# Nanobody substitutions against ribosomal protein L30E

The target is ribosomal protein L30E from Oscillospiraceae.

Target sequence: MSVSKEKLFGLLTICRKAGRMTMGFDSVKESILTDKAKAVFLASDISAKTEKEVRFFADQKAVPVHCIDATIAEIEFSVGRKAGVIGICDEGFAKKLTELIG

Starting nanobody, numbered sequentially: QVQLQESGGGLVQAGGSLRLSCAASGRIFGILSVGWYRQAPGKERELVATILDDGSTFYADSVRGRFTIARDNAKNTVYLQMNSLNPEDTAVYYCNALDFPGSPGDFYDYWGQGTQVTVSS

The two are predicted to dock like this:
Amino acid sequence: MSVSKEKLFGLLTICRKAGRMTMGFDSVKESILTDKAKAVFLASDISAKTEKEVRFFADQKAVPVHCIDATIAEIEFSVGRKAGVIGICDEGFAKKLTELIG
Amino acid sequence: QVQLQESGGGLVQAGGSLRLSCAASGRIFGILSVGWYRQAPGKERELVATILDDGSTFYADSVRGRFTIARDNAKNTVYLQMNSLNPEDTAVYYCNALDFPGSPGDFYDYWGQGTQVTVSS
Repeated sequence: MSVSKEKLFGLLTICRKAGRMTMGFDSVKESILTDKAKAVFLASDISAKTEKEVRFFADQKAVPVHCIDATIAEIEFSVGRKAGVIGICDEGFAKKLTELIG
Repeated sequence: QVQLQESGGGLVQAGGSLRLSCAASGRIFGILSVGWYRQAPGKERELVATILDDGSTFYADSVRGRFTIARDNAKNTVYLQMNSLNPEDTAVYYCNALDFPGSPGDFYDYWGQGTQVTVSS
């Protein structure tokens, strides 16, 4: 990653405060199926089963899925909640997060 | 630590304009974003606008095209220009700064005390 984890966690925190972020498999799946999610981000240590299921639903709706260089524990420490799967429900935030990891 | 001082709130007629200011002081290095949030009575606090350290801006859909957020780095001040105000914009407006002192999980957000904006019909 060419940009620090600090900026990644900061932007995730802004997304959460703005009400533009869903966390956890069930909430993110719902946001994909209702056309709210604009991108999905996966913790580095989620199970292969969870990743496969998320990609299945996201692909059906053409929602991009990205892995981030952060574990579930690191996400919890930074944004206050355990989350292996994060949905971003805003095009602007999704684009910016994608640029930070790219 | 960072201290935020808000100003510019008040009473204005519908269709009017106000400009809010958020001046940051104290230890200023490491701020990722400065933003404005608002809370109307009986409602949850919501994002209005935010500006990142690289100049990127984000707006709530309800204010897009009417509000503009801008930063004056020389004054360490962020402005929210609010045009075409309507009664639904009535709320307490809070400035928020997100500061990252160097490590994941060691960030803090700072909030101002809020400034009332009241839009009369």

All structures and binding effects here are model predictions, so experiments might show otherwise.

## S33F and S56L

The nanobody's S33 (CDR1) grazes target I14, and its S56 (CDR2) grazes target K96. What happens when both become larger and hydrophobic?

Predicted binding is weaker, so the starting design remains the current lead. The mutant has no reliable pose, leaving the cause unclear.

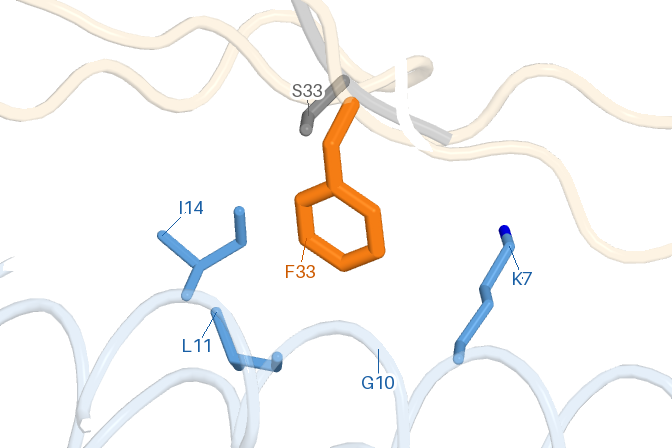
S33F near target K7, G10, L11 and I14, with the old side chain gray, the new one orange and target residues blue. Each close-up shows one of several predicted models, with close polar atoms joined by dashes; the text counts only contacts that most of the models share.

## N96D

N96 in CDR3 only brushes target K17. How does aspartate compare?

Predicted affinity is higher, and this mutant becomes the current lead. D96 forms a salt bridge with K17, probably because it adds a complementary charge with little change in shape.

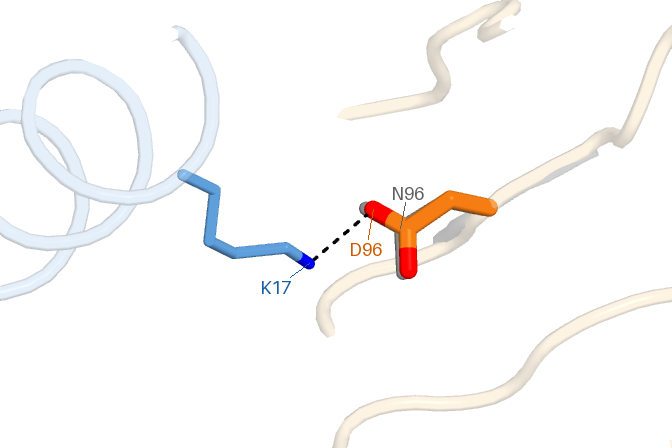
N96D beside target K17.

## D96Y

What follows when D96, salt-bridged to target K17, becomes tyrosine?

Predicted binding is far weaker, and D96 stays. No dependable pose emerges. Neutral asparagine was tolerated here, so tyrosine's bulk may matter alongside the lost charge.

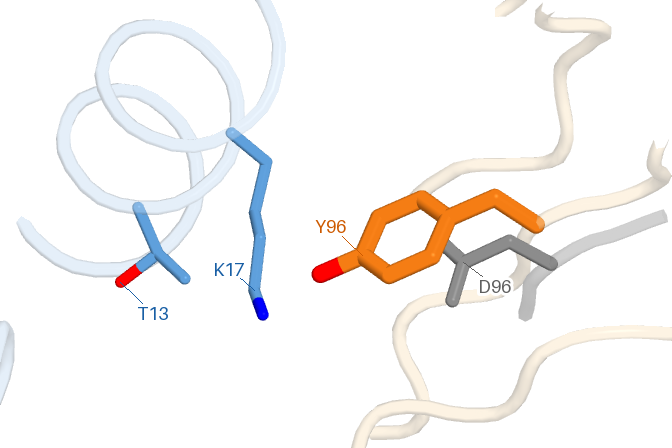
D96Y near target T13 and K17.

## L98I

L98 in CDR3 rests against target T13 and I14. How does its isomer fare?

The mutant is inferior by the score and is dropped. I98 keeps I14 but loses T13, suggesting that branching nearer the backbone fits this helix less well.

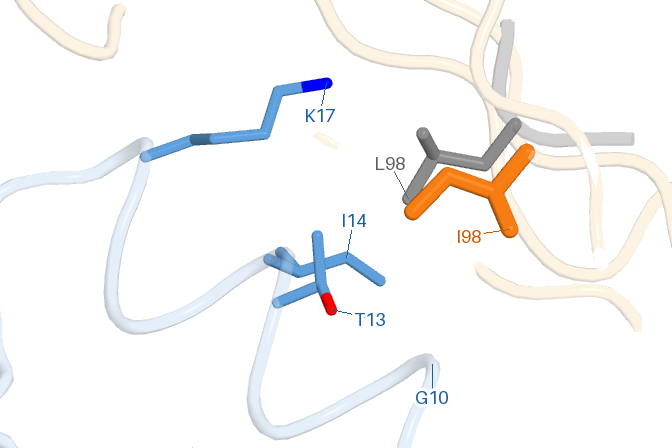
L98I with target G10, T13, I14 and K17.

## F58V

F58 in CDR2 lies against target G92, F93 and K96. What does valine do here?

Predicted affinity is much lower, so F58 is kept. The complex cannot be placed with confidence, but valine is plausibly too small to cover the same surface.

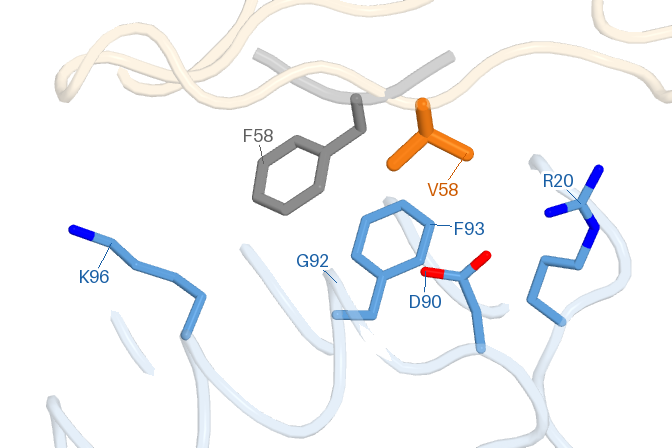
F58V near target R20, D90, G92, F93 and K96.

## F107M

F107 in CDR3 makes slight contact with target T13. What changes with flexible methionine?

Predicted binding is about the same, and the current lead stands. M107 packs against target G10 and T13, while nanobody S56 loses a hydrogen bond to target K96. These changes may offset each other.

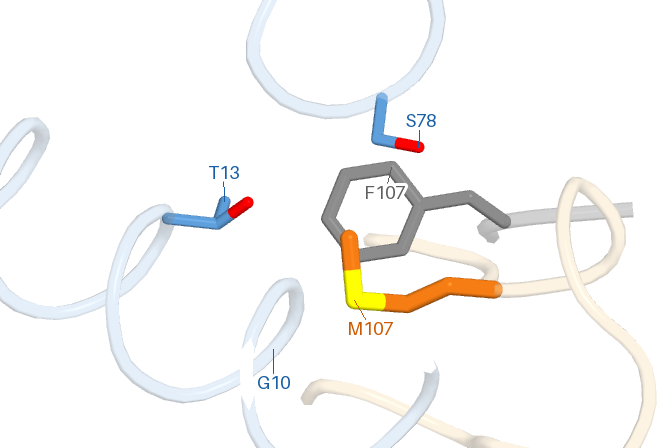
F107M with target G10, T13 and S78.

## L32F

L32 in CDR1 contacts target K7 and G10. How does an aromatic ring compare?

The mutant is superior by the score and takes over as the current lead. F32 also reaches target L11 and I14, and framework W111 gains contact with target K17. The ring probably covers more of the hydrophobic surface around G10, which has no side chain in the way.

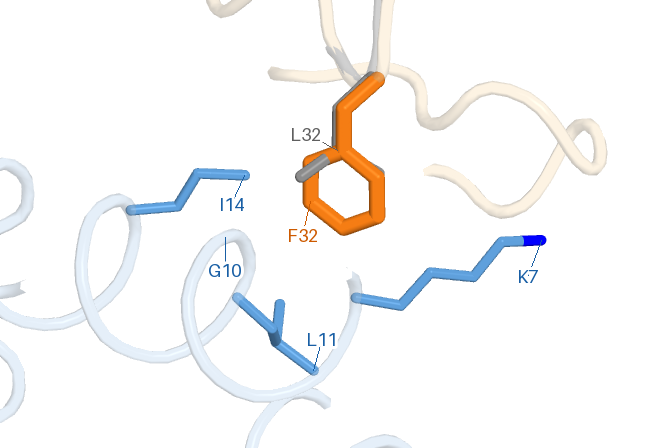
L32F with target K7, G10, L11 and I14.

## D54T

D54 in CDR2 forms a salt bridge with target K96. What is the effect of threonine?

Predicted binding is far weaker, and the substitution is discarded. There is no trustworthy pose, though losing the charge that pairs with K96 is a likely cause.

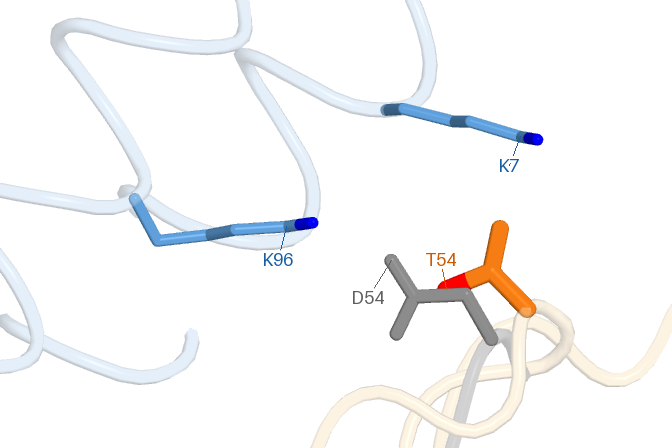
D54T near target K7 and K96.

## V34M and D106A

Neither V34 in CDR1 nor D106 in CDR3 touches the target consistently. What comes of replacing both?

Predicted affinity is higher, so both enter the current lead. M34 still has no steady contact, A106 grazes target F77, and nanobody D53 loses its salt bridge to target K7. Removing a charge near hydrophobic F77 might help, but neither substitution can be credited alone.

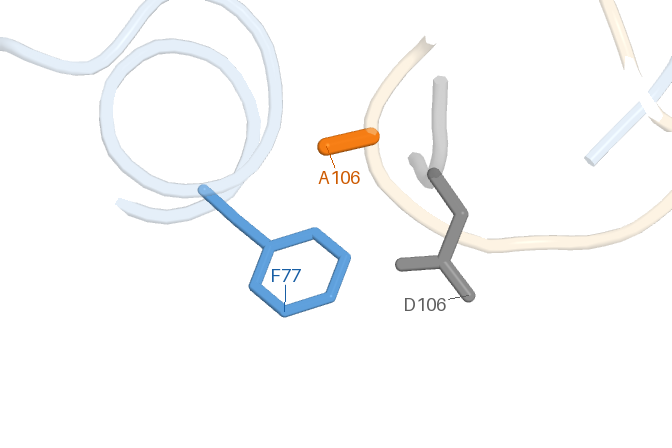
D106A near target F77.

## L52I and F58W

In CDR2, L52 contacts target K96, and F58 covers target G92, F93 and K96. How do isoleucine and tryptophan fare together?

Predicted binding is weaker, and neither is kept. I52 trades K96 for target L11, W58 adds L11 to the old contacts, and nanobody D53 regains its bridge to target K7. Added contacts need not mean a better fit, and these do not explain the decline.

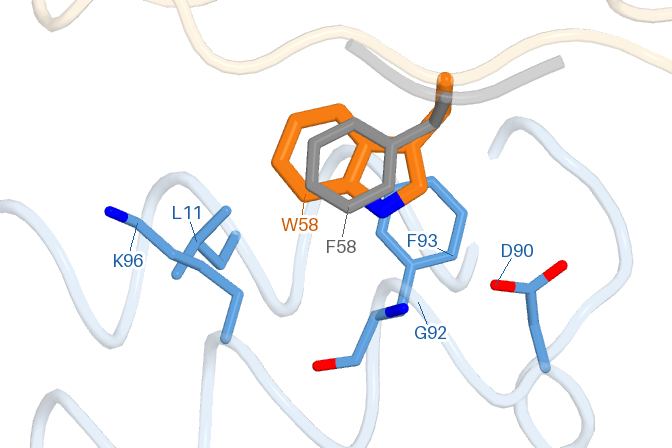
F58W with target L11, D90, G92, F93 and K96.

## F58L

What if leucine replaces the F58 ring that spans target G92, F93 and K96?

The mutant is far inferior by the score, so the current lead is unchanged. L58 retains only F93. Nanobody L47 and T50 lose their F93 contacts, although S56 gains packing against target K96. Hydrophobicity alone seems insufficient without a broad, flat ring.

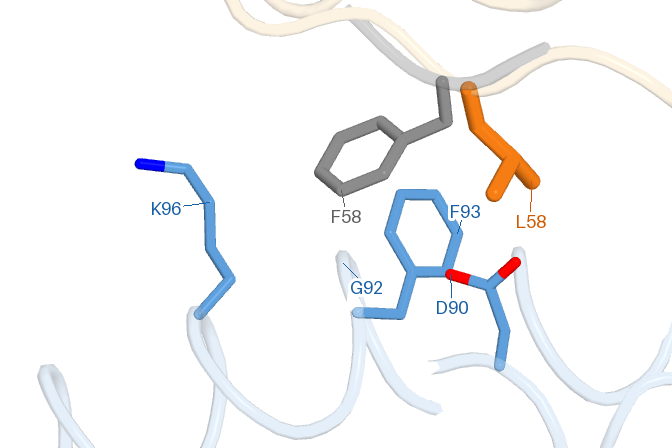
F58L with target D90, G92, F93 and K96.

## S56T and G105K

S56 hydrogen-bonds to target K96, while G105 in CDR3 skims target F77. What do threonine and lysine change?

Predicted affinity is essentially level, and neither is adopted. T56 keeps the hydrogen bond and adds packing, while K105 still only skims F77. Nanobody F58 gains target L11 as T50 loses target F93. The pair seems tolerated, perhaps because the hydroxyl survives and position 105 is peripheral.

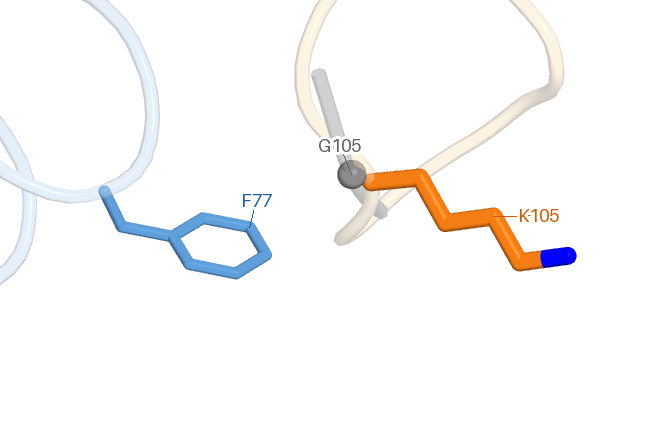
G105K near target F77.

## F32L and L98F

F32 touches target K7, G10 and I14, and L98 touches target T13 and I14. What happens when they swap side chains?

Predicted binding is much weaker, and the swap is rejected. L32 keeps those contacts, F98 adds target G10, and nanobody D53 bridges to target K7. However, nanobody L47 and T50 lose target F93, and W111 loses target K17. Reversing the favorable L32F probably contributes, and a ring at 98 may shift the nanobody.

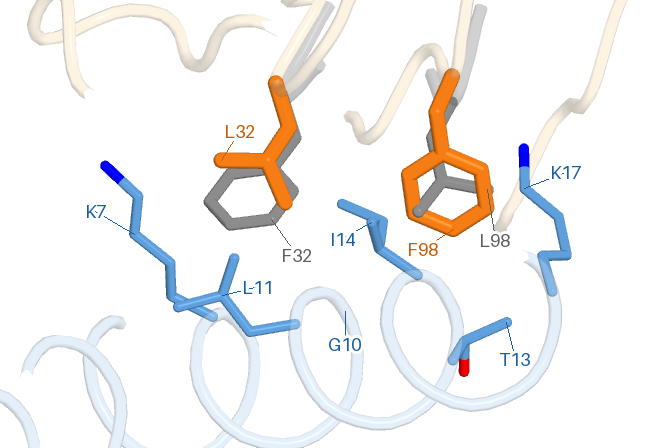
F32L and L98F with target K7, G10, L11, T13, I14 and K17.

## F100Y

F100 in CDR3 packs against target E6. What does adding a hydroxyl do?

Predicted affinity hardly moves, so the current lead retains F100. Y100 keeps the packing and hydrogen-bonds to E6, but that bond may merely replace bonds to water.

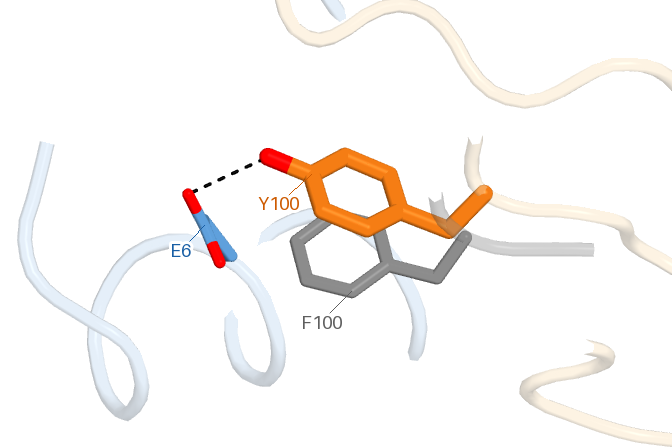
F100Y beside target E6.

## F29S and F100Y

F29 in CDR1 has no lasting target contact, while F100 rests on target E6. How do serine and tyrosine fare as a pair?

Predicted binding is stronger, making this mutant the current lead. S29 also lacks steady contact, Y100 packs against target E6 and K7, and nanobody A106 settles against target S78. Since F100Y alone changed little, F29S appears to matter, alone or in combination, perhaps through loop shape.

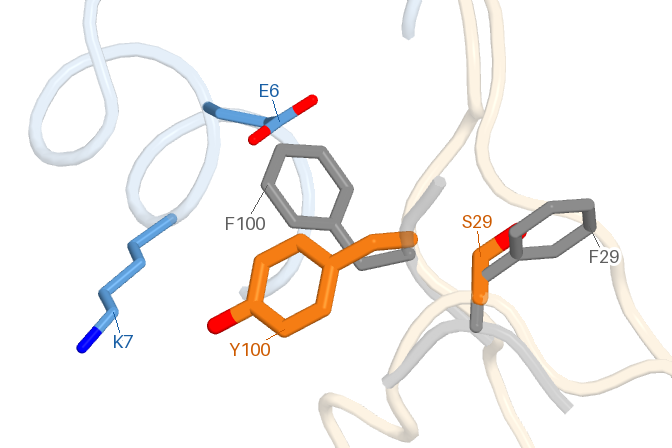
F100Y and F29S, with target E6 and K7.

## L98F and Y100F

L98 contacts target T13 and I14, and Y100 contacts target E6 and K7. What results from phenylalanine at both?

Predicted affinity is lower, and both are left behind. F98 adds target G10, F100 keeps its contacts, and nanobody F107 gains target S78. Meanwhile, nanobody L47, A106 and W111 lose target F93, S78 and K17, respectively. Both mutants carrying F98 lose the L47 and W111 contacts, which hints at a disruptive ring without isolating it.

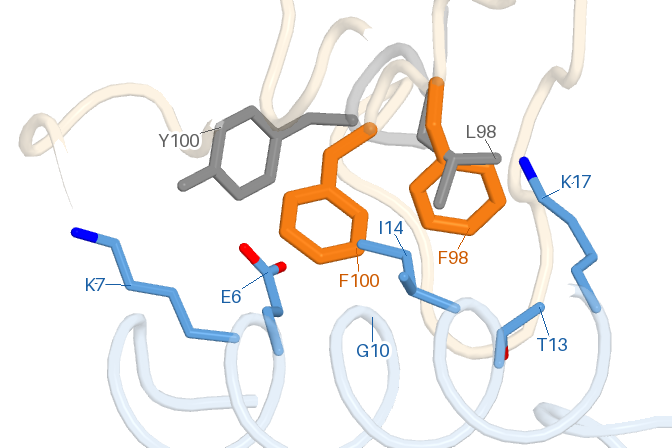
L98F and Y100F with target E6, K7, G10, T13, I14 and K17.

## F58T

How does small, polar threonine compare with F58 against target G92, F93 and K96?

It is far inferior by the score, and F58 remains. T58 touches only F93. Nanobody Y100 gains a hydrogen bond to target E6, while A106 loses target S78. Like valine and leucine, threonine probably covers too little of the patch.

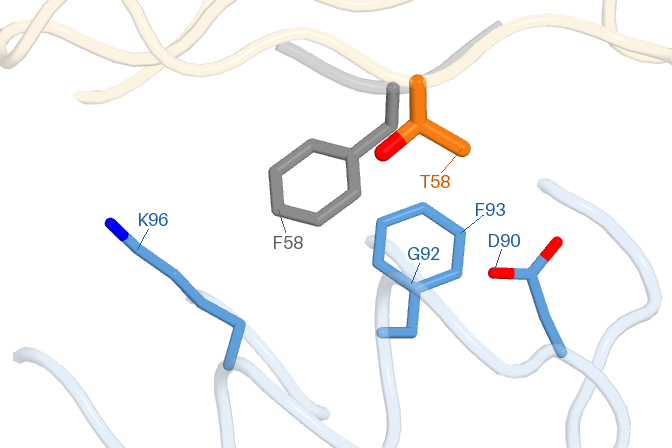
F58T with target D90, G92, F93 and K96.

## The resulting design

The best design overall carries F29S, L32F, V34M, N96D, F100Y and D106A. Its predicted binding is far stronger than the starting nanobody's, and its interface is modelled with confidence.

Final sequence: QVQLQESGGGLVQAGGSLRLSCAASGRISGIFSMGWYRQAPGKERELVATILDDGSTFYADSVRGRFTIARDNAKNTVYLQMNSLNPEDTAVYYCDALDYPGSPGAFYDYWGQGTQVTVSS

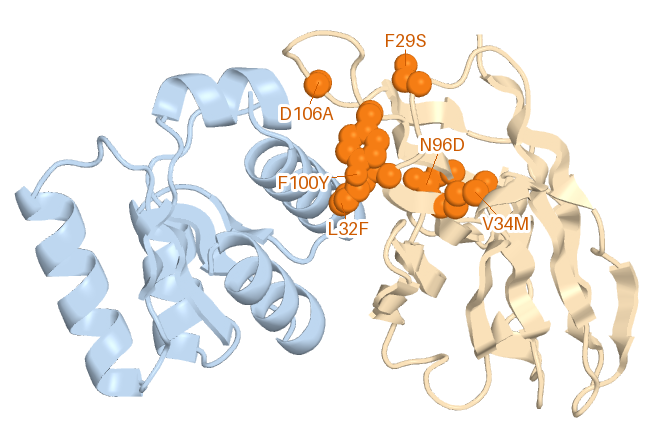
The final complex, with the target pale blue, the nanobody pale orange and side chains that differ from the start as orange spheres.

## What this target wants from a binder

The predictions favor aromatic rings on two mainly helical patches. Nanobody F32 covers target K7, G10, L11 and I14, with L98 alongside on T13 and I14, and Y100 and F107 near E6. Nanobody F58 covers target G92, F93 and K96, supported by L47 and T50 on F93.

They also favor acidic partners for two target lysines. Target K17 pairs with nanobody D96 and D109, while Y37 and W111 pack against it. Target K96 pairs with nanobody D54, helped by L52 packing and an S56 hydrogen bond.

The predictions most clearly disfavor smaller, nonaromatic residues at nanobody position 58, threonine at 54 and tyrosine at 96. Isoleucine at 98 also fares worse, as do the tested pairs containing F98, W58, or F33 with L56. Positions 56, 100, 105 and 107 allow some variation, and extra contacts alone do not ensure higher predicted affinity.